# Interface mutations in a minibinder against a branched-chain amino acid aminotransferase

The target was a branched-chain amino acid aminotransferase from Bacillaceae.

Target sequence: MSNQNVVCERYDKETEELVSKDSSEFLNTPLSHFKEKKNEYVYLESDDLEAIKVDGLVLEYDEVFDVYTAMFGLAIQKKFASKIEAYLKEHYNDEKMNYSLMFSGDEGLWEINLPLDYIHQFSENFTIGEAYQFLQTFISSLVEATGN

Starting binder sequence: DELERLKRRFQAYAAMLRGAGDARRLVEIFREAEREYDADDPADRRILIWILSVFIRILALLIFRAQKRRGINQ

Backbone model:
């Protein structure tokens, strides 16, 4: 489990322009950074994410529903839809089930949106790096559950 | 009006992906949701707001990937 070689780039939600190319030291920043700077999101990329079939990971604060959110691509075939949904249903609080899945025909991958506040063991006190590692473990387990 | 602001932002993002099948699919799904949910009903309005919020984030990631592919290929 390593934060080494993590590409870390911040963008503006409204303009989609690059705010900063950050070093991996930015991962030590509290996740609450995005609650304070709601127009920023961070894009994360690494060999470790690629190894678990993740195509990019975005972290942001959703100001509409006031939750931290992860968005990522997942390179698993469309036929595994039911297994992905079963895993997510099992690992989310049923009363707060507002995650989303869309299979992208153009990209050949799943576009997944996860409101993090509703996942068991998530903490808003995480740093960005801790949220990254939490998600890496969560998604790795999801991928294994589908037999991938 | 929050709903109208999100609709304009959604339309702008979808336009940035003009010609992409995924963007057109999301537009069609939202049009169906507008027919099913009554924007004047508070509970339905929250559902529509949620749908737009999710779709905007999906479109943002699709735009992001398209931009990264252009940077990689240059």
């Amino acid at each position: 489990m390593s934060n080494q070689n993590v590409v870390c780039e911040r963008y503006d939600k409204e303009t989609e322009e690059l705010v900063s190319k950050d070093s991996s030291e930015f991962l030590n920043t509290p996740l609450s950074h995005f609650k304070e700077k709601k127009n920023e999101y961070v894009y994360l990329e690494s060999d470790d994410l690629e190894a678990i079939k993740v195509d990019g990971l975005v972290l942001e604060y959703d100001e509409v529903f006031d939750v931290y959110t992860a968005m990522f691509g997942l390179a698993i075939q469309k036929k595994f839809a039911s297994k992905i949904e079963a895993y997510l249903k099992e690992h989310y609080n049923d009363e707060k089930m507002n995650y989303s899945l869309m299979f992208s025909g153009d990209e050949g991958l799943w576009e997944i949106n996860l409101p993090l506040d509703y996942i068991h063991q998530f903490s808003e006190n995480f740093t960005i790096g801790e949220a990254y590692q939490f998600l890496q473990t969560f998604i790795s387990s999801l991928v294994e559950a589908t037999g991938n | 009006d929050e709903l109208e602001r999100l609709k304009r932002r959604f339309q702008a993002y979808a336009a940035m992906l003009r010609g992409a099948g995924d963007a057109r699919r999301l537009v069609e799904i939202f049009r169906e949701a507008e027919r099913e949910y009554d924007a004047d009903d508070p509970a339905d309005r929250r559902i529509l707001i949620w749908i737009l919020s999710v779709f905007i984030r999906i479109l943002a990631l699709l735009i992001f990937r398209a931009q990264k592919r252009r940077g990689i290929n240059q």

All structures and mutational effects were computed, and none was measured experimentally.

## 1. I49T+R65D

Our model estimated that I49T+R65D greatly diminished binding relative to the starting design. In binder helix 3, I49 had grazed target V64 and F65, while R65 had formed salt bridges with target D55 and E111. The mutant could not be placed reliably on the target. An aspartate facing those carboxylates would plausibly be repelled, although the mutations were not tested separately. Neither was kept.

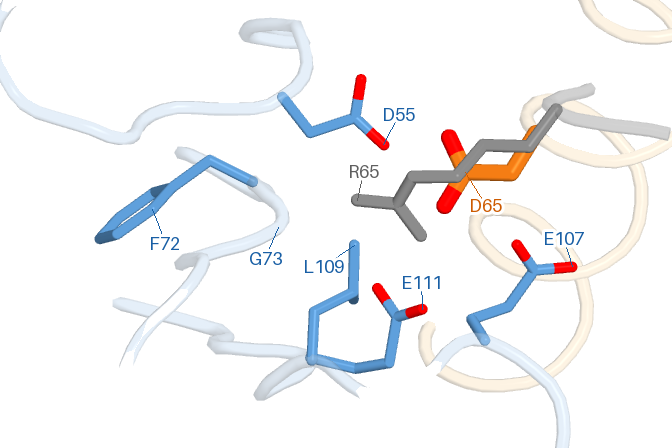
Binder R65D near target D55, E107 and E111, with the old side chain in gray, the new one in orange and target residues in blue. In every panel, a dashed line is a polar contact in that particular model; the discussion ignores those that don't recur across predictions.

## 2. A60N+R65Y

With A60N+R65Y in helix 3, the binder's engagement with the target was predicted to be impaired. Binder A60 had made only marginal contact with target E16, and the mutant's position was too uncertain to assign new contacts. Tyrosine cannot reproduce the salt bridges of binder R65, which may explain the loss, but A60N may also have contributed. The starting design remained the running best.

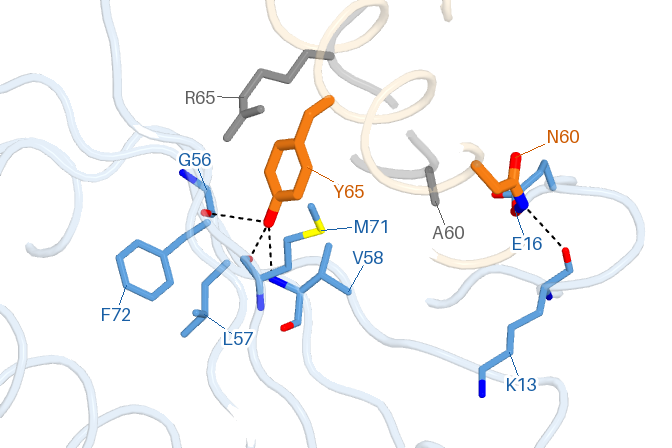
Binder A60N+R65Y, shown with target residues including E16, G56, V58 and F72.

## 3. F64R

Against the running best, the F64R mutant won on predicted affinity by a wide margin. Binder F64, in helix 3, had rested against target Y11, Y41 and Y43. Arginine still lay against target Y43, while adding hydrogen bonds to target Y11 and Y43 and a salt bridge with target E9. Nearby, binder R57 and I58 gained packing against target V58 and M71, respectively. Tyrosine hydroxyls and neighbouring acids apparently made this aromatic patch better suited to a long, cationic hydrogen-bond donor than to another ring. F64R was carried forward.

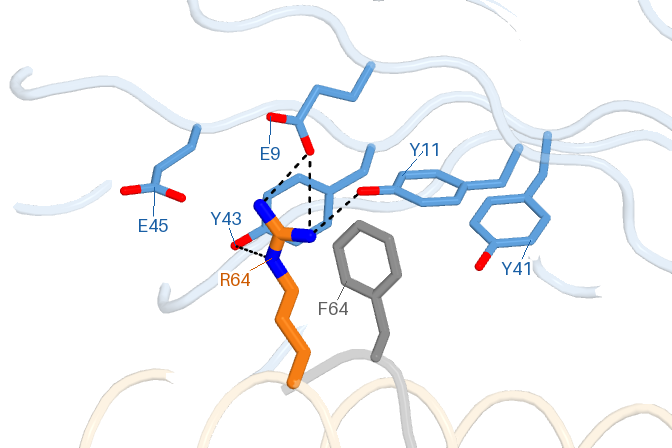
Binder F64R among target E9, Y11, Y41, Y43 and E45.

## 4. Y13H+S53L

The model indicated that Y13H+S53L boosted binding. In binder helix 1, Y13 had packed against target E16, which the smaller histidine only brushed. In helix 3, binder S53 had no persistent contact in the running best, whereas leucine just reached target V64. Binder L61 also gained contact with target V58. Added nonpolar surface may have helped, but these modest changes did not clearly explain the gain or assign it to either mutation. Both were carried forward.

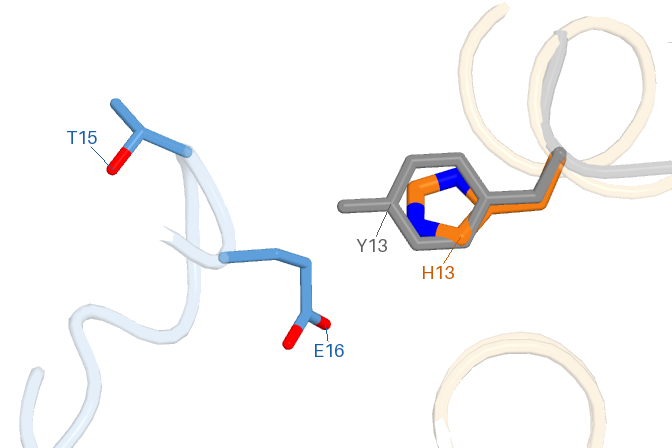
Binder Y13H beside target T15 and E16.

## 5. R18P+A20S

When the binder took on R18P+A20S, its engagement was expected to be preserved. Both positions lay in the loop after binder helix 1, where neither arginine nor proline at position 18 held a target contact. Binder S20 hydrogen-bonded to target D106, which alanine had only grazed. Such a bond may yield little when water can satisfy the same groups. The pair was not adopted.

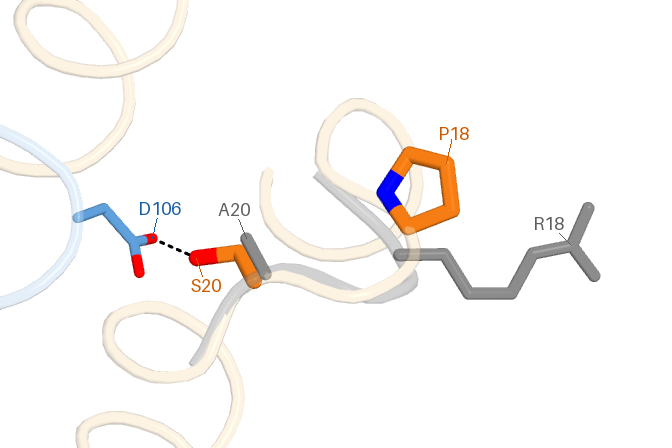
Binder R18P+A20S, shown with target D106.

## 6. E2V+A20S

The E2V+A20S mutant surpassed the running best in computed affinity. Binder E2, in helix 1, had no lasting contact, and valine lightly touched target V64. Binder S20 this time only skimmed target D106, as alanine had. Elsewhere, binder H13 gained hydrogen bonds to target E16 and the target K13 backbone, while binder D22, R46 and W50 lost hydrogen bonds. Removing a negative charge near an acidic target or reseating helix 1 could have helped, but neither mutation was isolated. Both entered the running best.

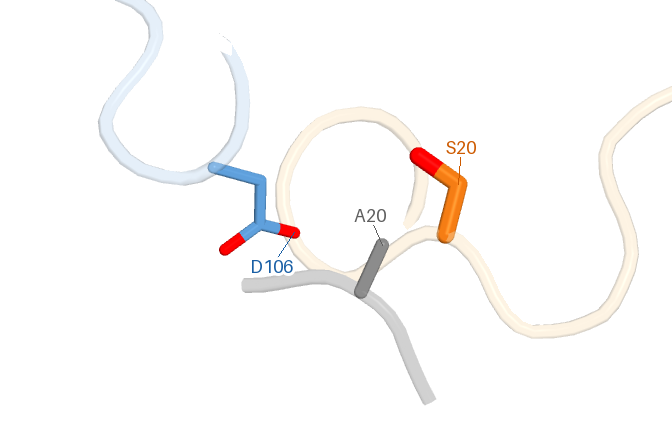
Binder A20S next to target D106.

## 7. R9I+Q11Y

Our model estimated that R9I+Q11Y, in helix 1, did not appreciably change binding. Binder R9 had lain against target K13 and E14 and formed a salt bridge with the latter. Isoleucine kept only the packing against target E14, which binder H13 now also contacted. Binder position 11 stayed clear of the target with either residue. The salt bridge thus appeared dispensable, and the running best was retained.

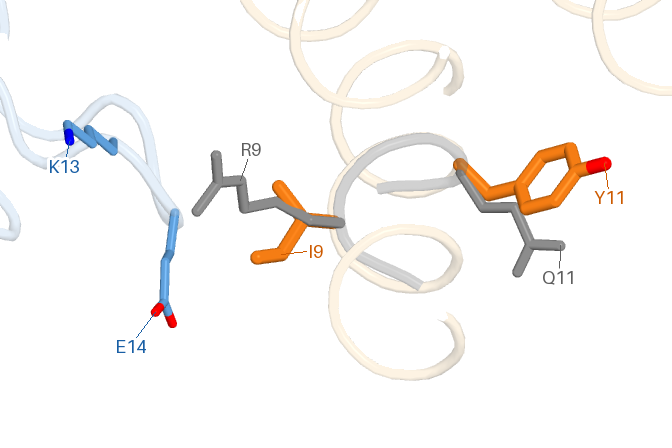
Binder R9I+Q11Y, shown with target K13 and E14.

## 8. R65E

With R65E, engagement of the target was predicted to be severely impaired. Binder R65 had hydrogen-bonded to the backbone of target D55, rested on target L109 and paired with target E111. Glutamate instead brought a negative charge close to target D55, E107 and E111. This single mutation tied the loss to position 65 and, consistent with the aspartate and tyrosine mutants, suggested that the acidic pocket required a positive partner. It was discarded.

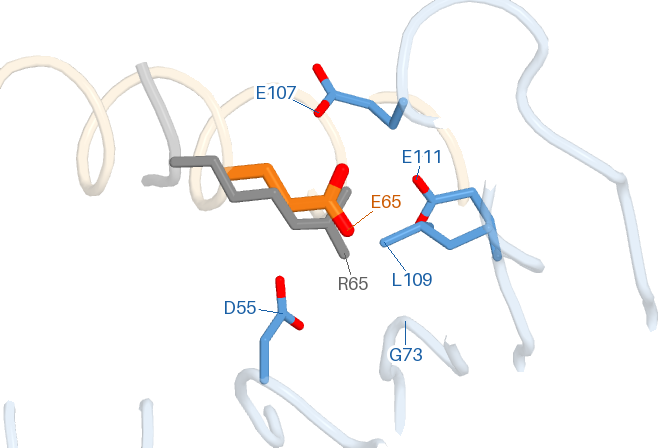
Binder R65E among target D55, E107, L109 and E111.

## 9. R69H

Against the running best, the R69H mutant roughly tied on predicted affinity. Binder R69, near the end of helix 3, had formed a salt bridge with target E107, whereas histidine made no stable contact. Although only a helical turn from binder R65, this ion pair seemed to contribute little, perhaps because it was more exposed to solvent. Arginine was retained.

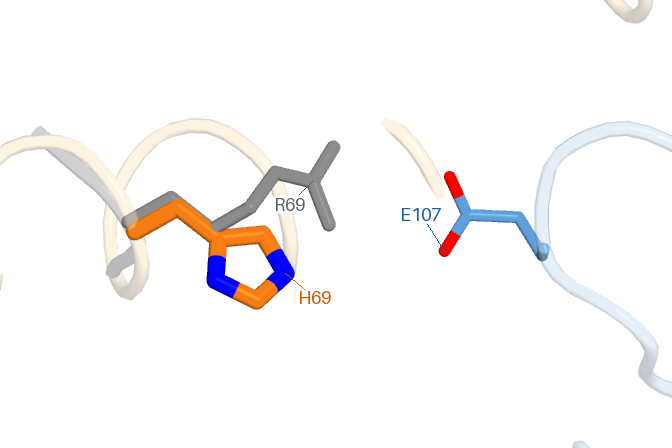
Binder R69H near target E107.

## 10. K68E

By the model's estimate, K68E left binding essentially unchanged. Binder K68, in helix 3, had formed a salt bridge with target E45. Glutamate sat close to that like charge, but also packed against and hydrogen-bonded to target Y43, which may have offset the charge reversal. The mutation was not kept.

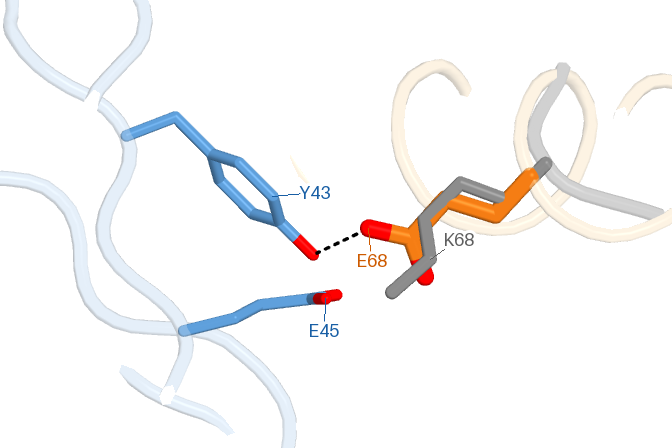
Binder K68E beside target Y43 and E45.

## 11. V2A

When the binder took on V2A, its modelled engagement was preserved. The faint contact between binder V2 and target V64 disappeared with the shorter side chain. That contact was therefore unlikely to explain the gain from E2V+A20S, leaving removal of the glutamate, addition of the serine, or both as candidates. Valine stayed in the running best.

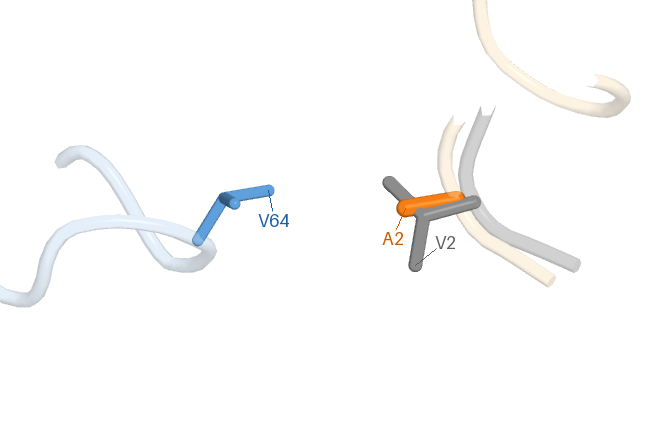
Binder V2A near target V64.

## 12. A39P+G71E

The A39P+G71E mutant was about level with the running best in computed affinity. Both positions lay in binder loops and had no sustained target contact before or after mutation, which probably explained their tolerance. The salt bridge between binder R9 and target E14 was again lost without evident cost. Neither mutation was adopted.

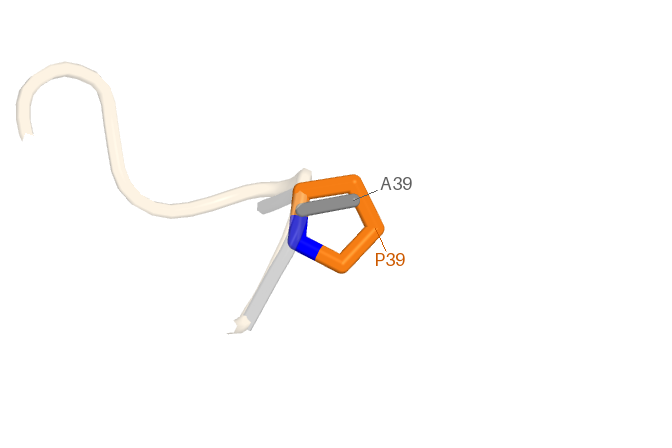
Binder A39P, with no target residue close enough to be drawn.

## 13. F55L

Our model estimated that F55L made little difference to binding. At this position in binder helix 3, phenylalanine and leucine each packed against target M102, although binder L26 lost its own contact with that methionine in the mutant. Hydrophobic contact appeared sufficient here without an aromatic ring. The running best was unchanged.

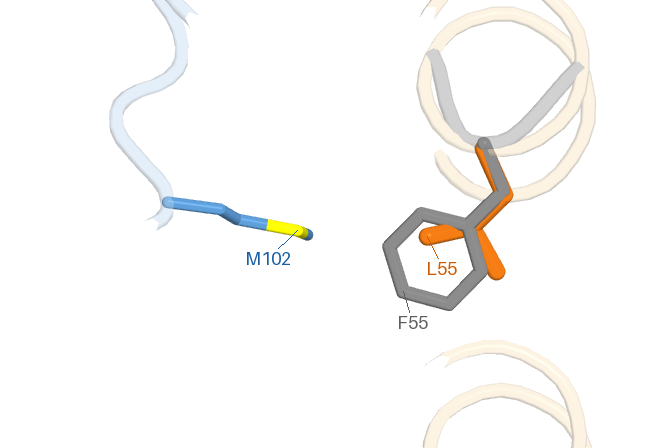
Binder F55L beside target M102.

## 14. V2L+R64W

With V2L+R64W, the binder's engagement was expected to be strongly impaired. Binder L2 made fuller contact with target V64 than valine had. In the running best, binder R64 had formed a salt bridge with target E16 and hydrogen bonds to that residue's backbone and to target Y41. Tryptophan preserved the packing against target Y11 and Y43 but none of these polar interactions. R64W was the likelier cause, given that phenylalanine had also fared far worse than arginine, although it was not tested alone. Both mutations were discarded.

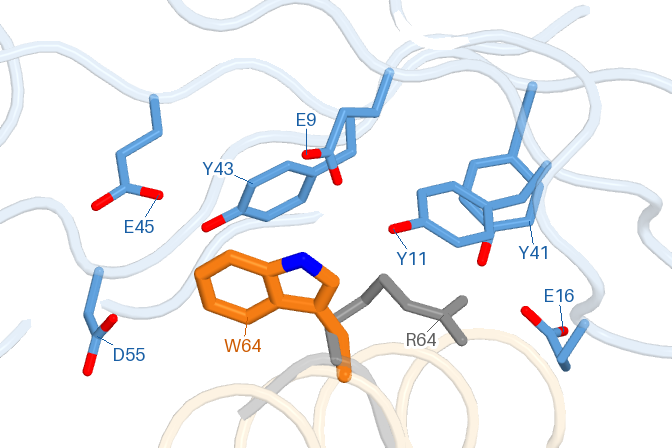
Binder R64W among target residues including Y11, E16, Y41 and Y43.

## 15. M16R+A60P

Against the running best, the M16R+A60P mutant lost heavily on predicted affinity. Binder M16, in helix 1, had packed against target E16, whereas arginine only brushed target T15 and E16. Binder P60 kept the alanine's contact with target Y41 and also reached target E16. Elsewhere, binder H13 lost its hydrogen bond to target E16, and binder I58 lost contact with target M102. Proline lacks a backbone amide hydrogen and may have distorted helix 3, although a cost from M16R could not be excluded. Neither was kept.

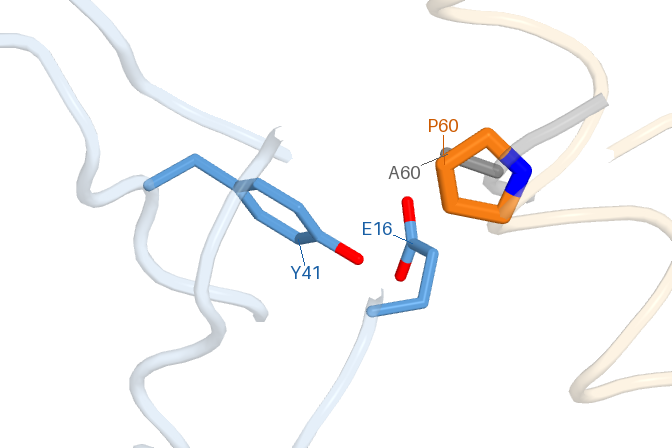
Binder A60P near target E16 and Y41.

## 16. L61M+R69Y

The model indicated that L61M+R69Y did not materially alter binding. Binder L61, in helix 3, had nestled against target Y43, V58, M71 and F72. Methionine covered much the same surface, exchanging target Y43 for G56, and so appeared an adequate hydrophobic substitute. Binder Y69 gave up the salt bridge with target E107, as histidine had. The pair was not carried forward.

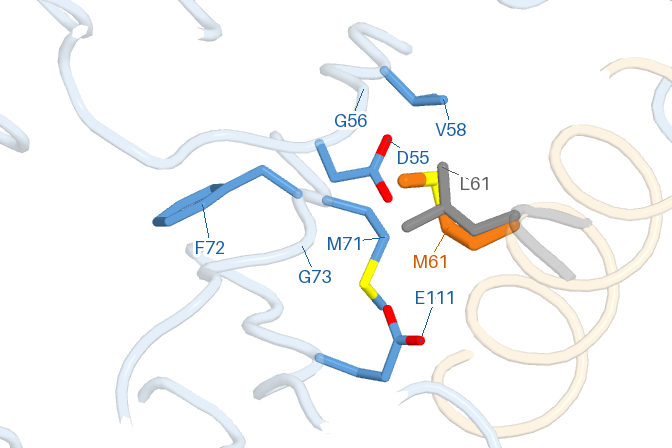
Binder L61M among target residues including G56, V58, M71 and F72.

## 17. D22T

When the binder took on D22T, its engagement was predicted to be preserved. Binder D22, in helix 2, had hydrogen-bonded to the backbone of target G105, D106 and E107 while lying close to that loop's carboxylates. Threonine hydrogen-bonded to target S104 and D106, and the bond from the binder backbone to target D106 persisted. Relief of repulsion may have balanced the lost bonds. Aspartate was retained.

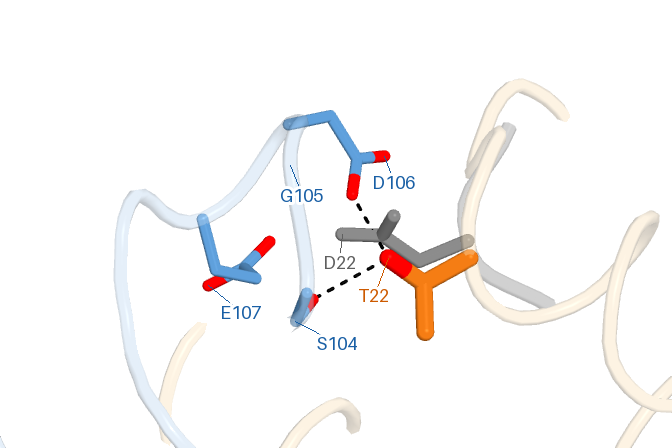
Binder D22T beside target S104, G105, D106 and E107.

## Overall best design and target preferences

The best design was the mutant of section 6, which carried E2V+Y13H+A20S+S53L+F64R and far exceeded the starting design in predicted binding. Its interface was modelled with confidence.

Final binder sequence: DVLERLKRRFQAHAAMLRGSGDARRLVEIFREAEREYDADDPADRRILIWILLVFIRILALLIRRAQKRRGINQ

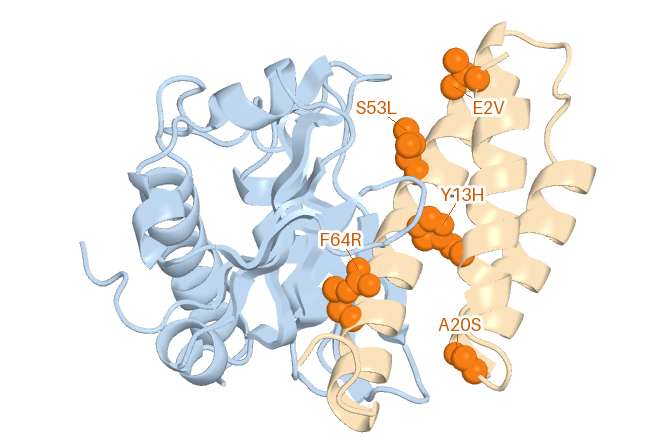
The whole final complex, with the target in pale blue, the binder in pale orange and side chains that differ from the start as orange spheres.

The predictions favored an unbroken helix 3 laid across the target's strands, with arginine at binder positions 64 and 65. Binder R64 combined packing and hydrogen bonding at the target's tyrosines with a salt bridge to a nearby glutamate, while binder R65 complemented the acidic pocket around target D55 and E111. Binder F55, I58 and L61 covered the hydrophobic surface around target V58, M71, F72 and M102, with leucine tolerated at binder position 55 and methionine at 61. Binder R57 paired with target E60 and D62, and binder W50 lay against target F65, although these two positions and binder I58 were never varied.

Binder H13 and L53 flanked this core and were favored as a pair, as was E2V+A20S. The salt bridges of binder R9, K68 and R69 were replaceable, and binder position 22 accepted either aspartate or threonine. The predictions argued most clearly against an acid at binder position 65 and against phenylalanine or tryptophan at 64. On the weaker evidence of double mutants, they also disfavored tyrosine at 65 and proline within helix 3.